Mutating a minibinder against FabZ

Our target is FabZ, the 3-hydroxyacyl-[acyl-carrier-protein] dehydratase from Ruegeria sp.

Target sequence: MSADANPDLKSADIGLIQQILPHRYPFLLVDKVVDIDGYQSARGIKNVTMNEPHFQGHFPGTPIMPGVTIVEAMAQTSGVMLGVGMDLIGTDMLIYFMNIDKCKFRRKVVPGDVLEMHVETVRGKPGGKIFKFSGRATVDGELAAEAEFTAMIDRDGKDG

Starting binder sequence: GDELDFKHGIMVIKFTVIEDDKTIAHAGILVYKNGIFYLFVIIKETEEEVRKEAAKLLEYLKNR

Predicted starting complex, target first:
Amino acid sequence: MSADANPDLKSADIGLIQQILPHRYPFLLVDKVVDIDGYQSARGIKNVTMNEPHFQGHFPGTPIMPGVTIVEAMAQTSGVMLGVGMDLIGTDMLIYFMNIDKCKFRRKVVPGDVLEMHVETVRGKPGGKIFKFSGRATVDGELAAEAEFTAMIDRDGKDG
Amino acid sequence: GDELDFKHGIMVIKFTVIEDDKTIAHAGILVYKNGIFYLFVIIKETEEEVRKEAAKLLEYLKNR
Repeated sequence: MSADANPDLKSADIGLIQQILPHRYPFLLVDKVVDIDGYQSARGIKNVTMNEPHFQGHFPGTPIMPGVTIVEAMAQTSGVMLGVGMDLIGTDMLIYFMNIDKCKFRRKVVPGDVLEMHVETVRGKPGGKIFKFSGRATVDGELAAEAEFTAMIDRDGKDG
Repeated sequence: GDELDFKHGIMVIKFTVIEDDKTIAHAGILVYKNGIFYLFVIIKETEEEVRKEAAKLLEYLKNR
């Protein structure tokens, strides 16, 4: 059976991510996104390394990835998924995360971890403005964080 | 949602936590300046309160 009989899952390397997201160093928190199934699901990957600037202060002698940055990595992964899955690359589009619900942290994330952000669309349609996502961040398959979050797509705004 | 100010190295992350029917609003303000990363966390009972407090801190940070 040839590959033509099955849908191919897409991926985004850092070059494509930077075309989709406005985030840059030190606020870009996803290295690649794989297993992109339309706009339905995707898996973001972040290598957690000691040289990230937030470890200078969080915490001296005890580097722990801040929980708010884990949540942001899941949100950025969802933004990449929407950009690829809805063919929005190269458009003047902003993705606003309106709220985050059911946020829980289950383990610390530290330098040397590979953080995986598993995101799924719970609600939203192509051409729509409001999307709801479910996200799980894992390290070696172990749950580190989970949340639900709602985003709005704004095509009329520009990030100055 | 996210608010980025590349000129000032600022990122604002706003979210809510809902547990046991109580809403707790959060903002994380991440600042990267002179090679140092600062994290400010604002926690209030309402999103309106978080937004107001975050706006005050942002104005201070952008003017310094």

Every structure and binding effect here is a computed prediction, and none is an experimental measurement.

Round one tries F37Y, adding a hydroxyl to a ring in the binder's fourth strand. The starting design has no reliable placement on the target, so we cannot say what its residues touch. The F37Y variant is predicted to be a worse binder than the start. It cannot be placed reliably either, so contacts offer no explanation.

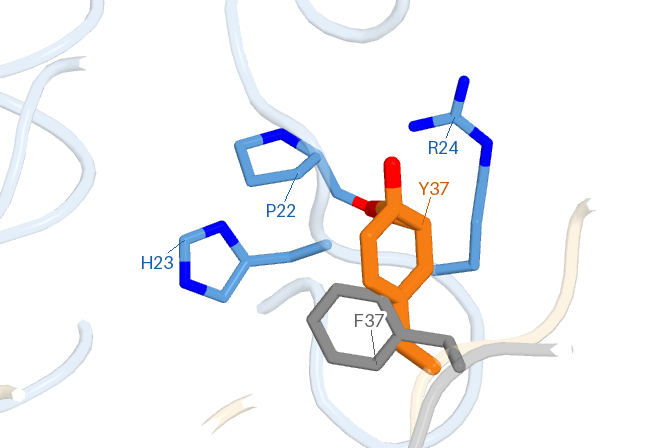
F37Y near target P22, H23 and R24, with the old binder overlaid on the new pose, the old side chain gray, the new orange and target residues blue. In every panel, a dashed line is a polar contact in that particular model; the text follows the consensus of the predictions, so the two can differ.

Round two returns to the start with F15S, trading a large ring in the second strand for a small polar group. This mutation weakens predicted binding. The pose stays uncertain, so lost hydrophobic surface is only a possible cause.

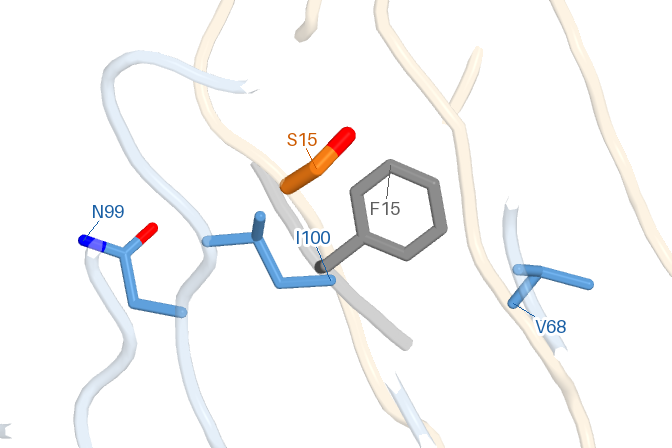
F15S with target V68, N99 and I100.

Round three, M11W, replaces a flexible side chain in the same strand with a bulky double ring. Swap it in and the binder ends up weaker in the prediction, still without a settled pose. Perhaps the ring is too hard to accommodate.

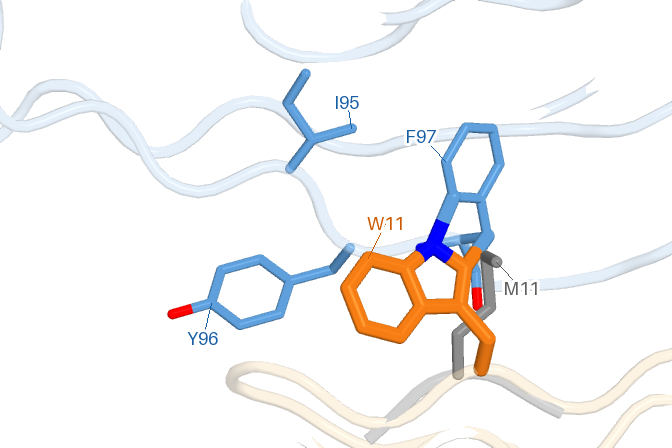
M11W near target I95, Y96 and F97, with the old binder overlaid.

Round four stays on that strand with I13L, which keeps the size but moves the branch point. Swapped into the start, it impairs modelled binding. We have no dependable contacts, though isoleucine generally suits strands better than leucine.

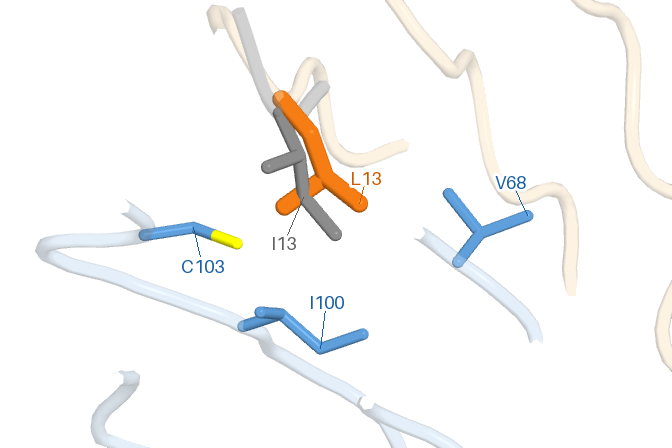
I13L near target V68, I100 and C103, with the old binder overlaid.

Round five, L4S, makes a first-strand side chain small and polar. Should it be adopted, the target is expected to be held more weakly. Placement remains unclear, but leucine's nonpolar bulk may matter.

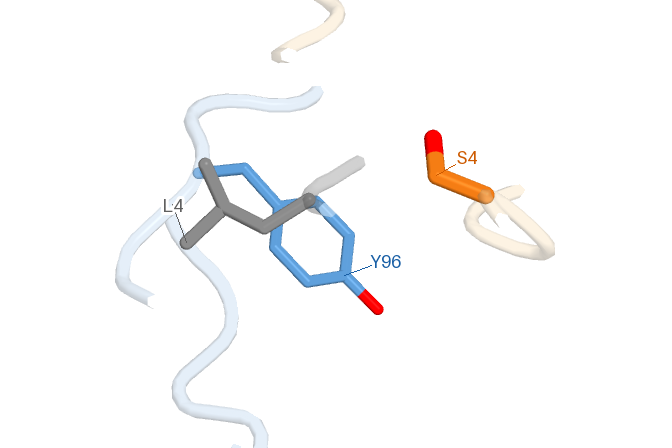
L4S near target Y96, with the old binder overlaid.

Round six pairs Y32E, a ring-to-acid change in the third strand, with F37Y. The pair's predicted affinity trails that of the start. No clear pose emerges, and since F37Y already loses alone, we cannot single out the glutamate.

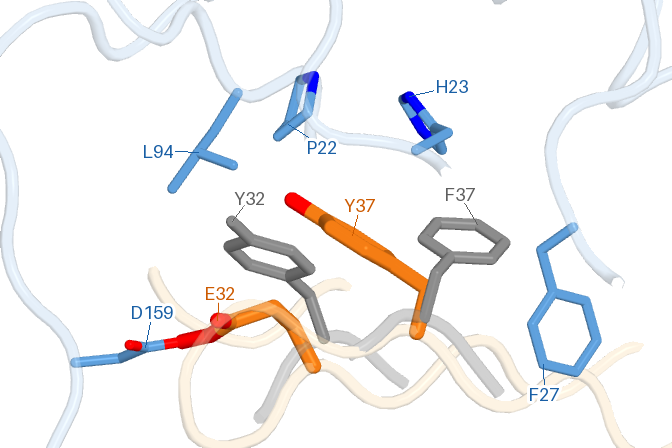
Y32E and F37Y near target P22, H23 and F27, with the old binder overlaid.

Round seven, F6D, puts a negative charge in place of a ring in a binder loop. This variant looks like a worse binder in the prediction. With its position on FabZ unresolved, the reason stays open.

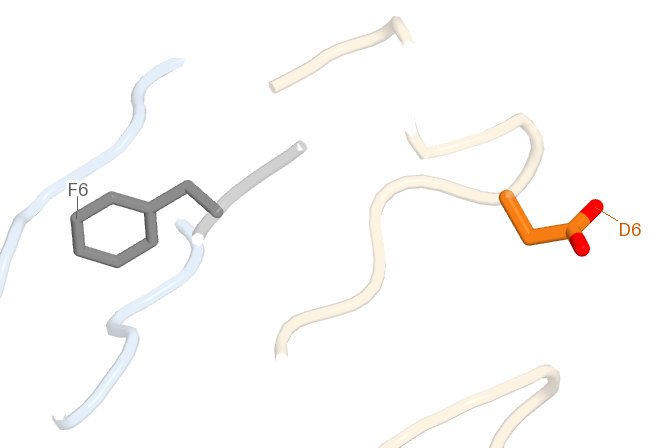
F6D with the old binder overlaid and no target residue close enough to draw.

Round eight, I10G, removes a side chain from the second strand. The mutation weakens computed binding. There is again no trustworthy pose, but glycine's flexibility could loosen the strand.

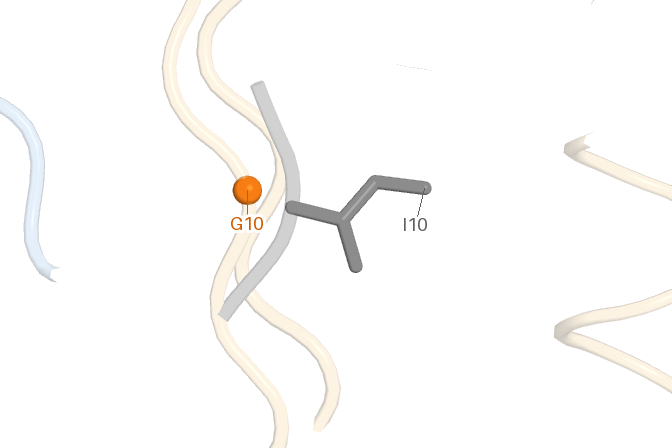
I10G with the old binder overlaid and no target residue within drawing range.

Round nine tries L30T in the third strand. Swap in this smaller, more polar residue and we get a weaker predicted binder. It may give up hydrophobic packing, though the placement is too uncertain to tell.

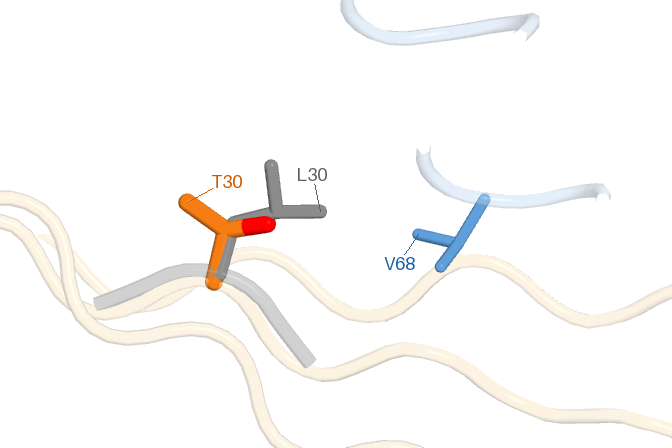
L30T near target V68, with the old binder overlaid.

Round ten, F37N, exchanges the fourth-strand ring for a small amide. Introduced into the start, it impairs predicted binding and leaves the pose unsettled. Both asparagine and tyrosine add polarity, suggesting that this position prefers a purely nonpolar side chain.

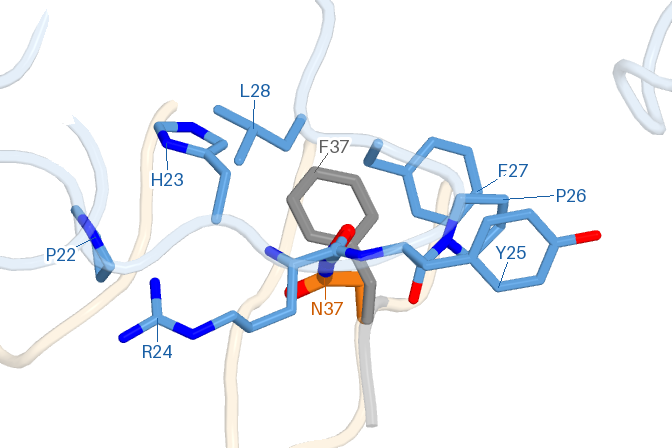
F37N beside target residues P22 through L28, with the old binder overlaid.

Round eleven, L4I, reshapes the first-strand leucine while keeping it hydrophobic. Should we adopt it, the modelled hold on the target weakens. Contacts remain unknown, but with serine also losing, shape may count alongside hydrophobicity.

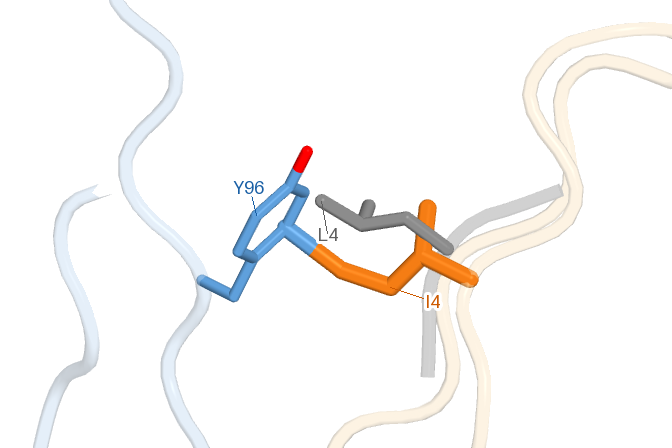
L4I near target Y96, with the old binder overlaid.

Round twelve combines D2T in the first strand with E19D in the second, where neither original acid has assignable contacts. The predicted affinity far exceeds that of the start, and both mutations go forward in the best design so far.

Now we have a well-defined pose. Binder T2 hydrogen-bonds to target E72 and pairs its backbone with target F97, while binder D19 makes no lasting contact. Threonine favors strands, and an aspartate here might be repelled by target E72. That makes D2T the likelier contributor, although this round does not separate the two.

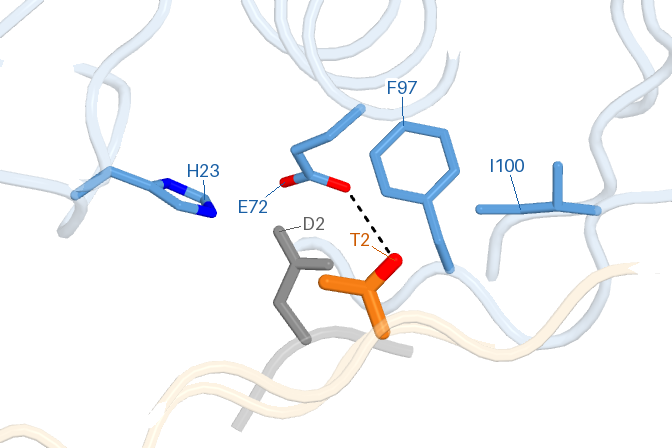
D2T with target H23, E72, F97 and I100.

Round thirteen adds M11F and E47V. Binder M11 rests against target F27 and E72, while E47, in the binder's helix, sits near the like-charged target D101. The variant looks like a far worse predicted binder than the best design so far, and the defined pose disappears. A rigid ring may fit poorly where methionine can bend, echoing M11W, but valine could also unsettle the helix.

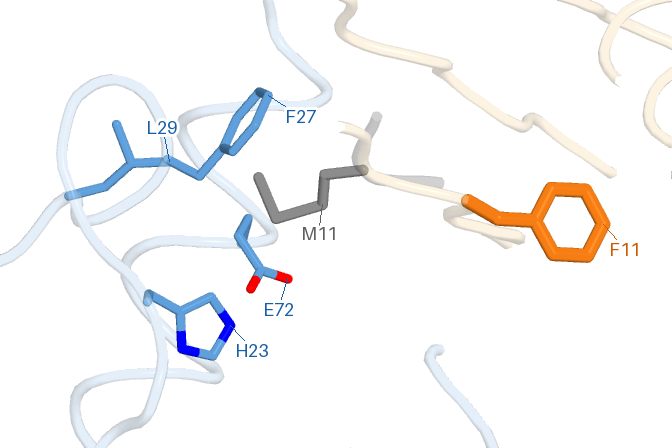
M11F with target H23, F27, L29 and E72, the variant overlaid on the earlier design's pose.

Round fourteen tries V41E in the fourth strand, where valine has no consistent contact with the target. The mutation strengthens predicted binding and is carried forward. The glutamate only grazes target H58. A longer, polar side chain might suit that histidine, but so faint a contact hardly explains the gain.

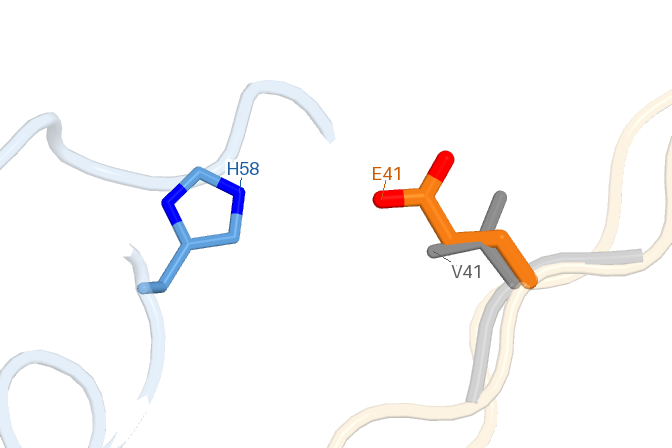
V41E with target H58.

Round fifteen, D19E, restores the starting residue at a second-strand position where aspartate has no regular target partner. Swap it in and the binder ends up stronger in the prediction, giving a new best design so far. Binder E19 has no regular partner either, so contacts do not account for this. The result does support the inference that D2T drove the gain in round twelve.

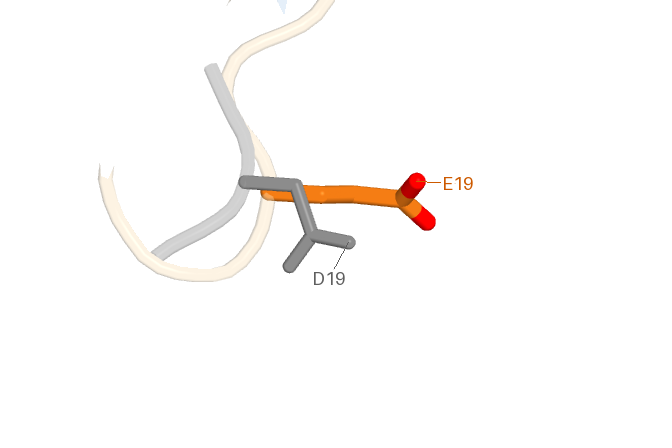
D19E, with no target residue close enough to draw.

Round sixteen combines T16D and F37Y. Binder T16, in the second strand, makes backbone hydrogen bonds with target I100, K102 and C103, plus hydrogen bonds to target D101 and the K102 backbone. Binder F37 nestles against target P26, P53 and H54, with a backbone hydrogen bond to target Q56. Swapped into the best design so far, the pair severely impairs modelled binding.

Binder D16 merely brushes target I100 and C103, and binder Y37 now lies against target H23, P26 and F27. Elsewhere, binder L4, F6 and G35 lose their respective contacts with target F27, R24 and Q56. Repulsion from target D101 may disrupt the strand pairing, and the added hydroxyl may displace the ring, but we cannot divide the blame.

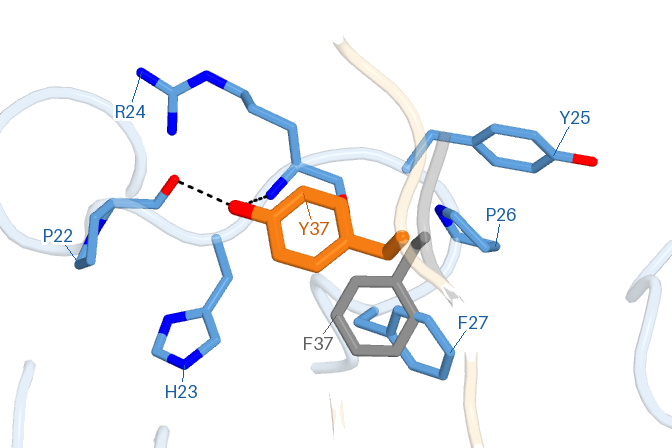
F37Y beside target residues P22 through F27, with the old binder overlaid.

Round seventeen pairs L4K with E47D. Binder L4 sits against target P22, H23 and F27, and binder E47 is near target D101. Should both be adopted, the target is expected to be held more weakly.

Of those leucine partners, lysine keeps only H23, and binder F6 shifts from target R24 to F27. Binder D47 makes no persistent contact. Lost nonpolar packing plausibly outweighs any relief from repulsion, though aspartate is also a poorer helix former.

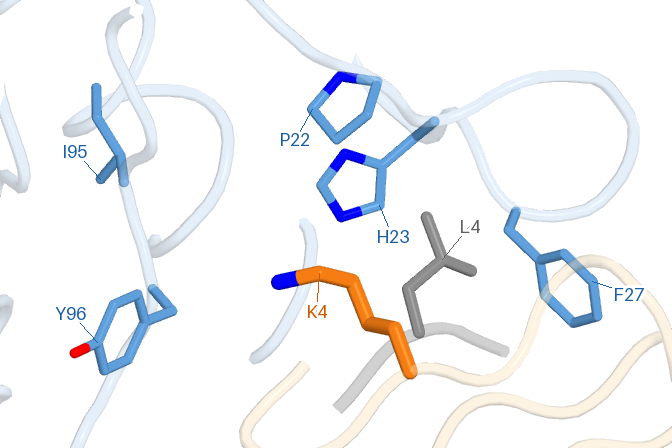
L4K with target P22, H23, F27, I95 and Y96.

Round eighteen combines I13Y and Y32T. Binder I13 touches target V68 and E72, and binder Y32 lies against target Y25, P26 and P53. The pair's computed affinity trails far behind the best design so far, and the binder can no longer be placed reliably. Tyrosine may crowd the target's helix while threonine gives up ring packing, and either could be responsible.

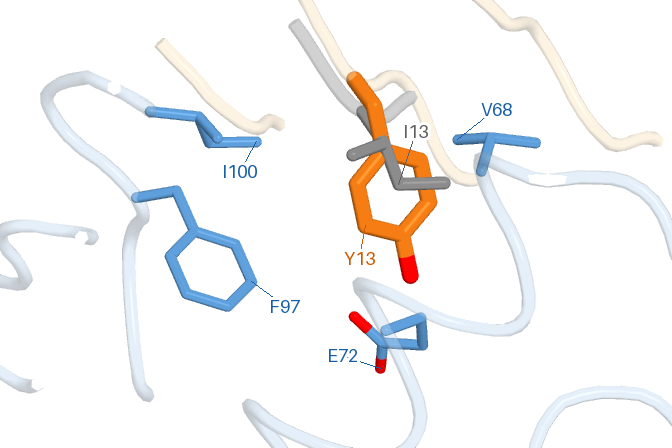
I13Y with target V68, E72, F97 and I100.

The best design overall is the one from round fifteen. It differs from the start by D2T and V41E, has a well-defined modelled interface, and is predicted to bind far better.

Final binder sequence: GTELDFKHGIMVIKFTVIEDDKTIAHAGILVYKNGIFYLFEIIKETEEEVRKEAAKLLEYLKNR

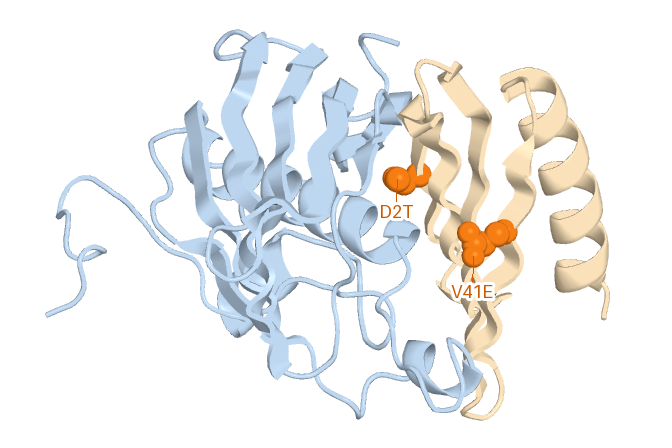
The final complex, with the target pale blue, the binder pale orange and the side chains changed by D2T and V41E as orange spheres.

So what does FabZ want from a binder? The predictions favor backbone pairing along the target's F97 to C103 stretch. Binder G1 and T2 pair with target M98 and F97, binder T16 with target I100, K102 and C103, and binder I18 with target C103. Uncharged, strand-friendly threonine appears preferable to aspartate at binder positions 2 and 16, near the target's acidic E72 and D101.

They also favor well-fitted hydrophobic side chains. Flexible M11, branched I13 and aromatic F15 of the binder cover the target helix bearing V68 and E72. Binder leucines 4 and 30 and the rings of F6, Y32 and F37 cover the target's P22 to F27 loop, with the last two also reaching target P53. Glutamate is favored at binder positions 19 and 41, for reasons the contacts leave unclear.

Finally, the predictions argue against making the packing residues smaller and more polar, removing the binder's I10 side chain, or putting rings at binder positions 11 and 13, although some of that evidence comes from paired mutations. Even L4I, I13L and F37Y lower predicted binding, so a chemically similar side chain is no guarantee of a similar fit.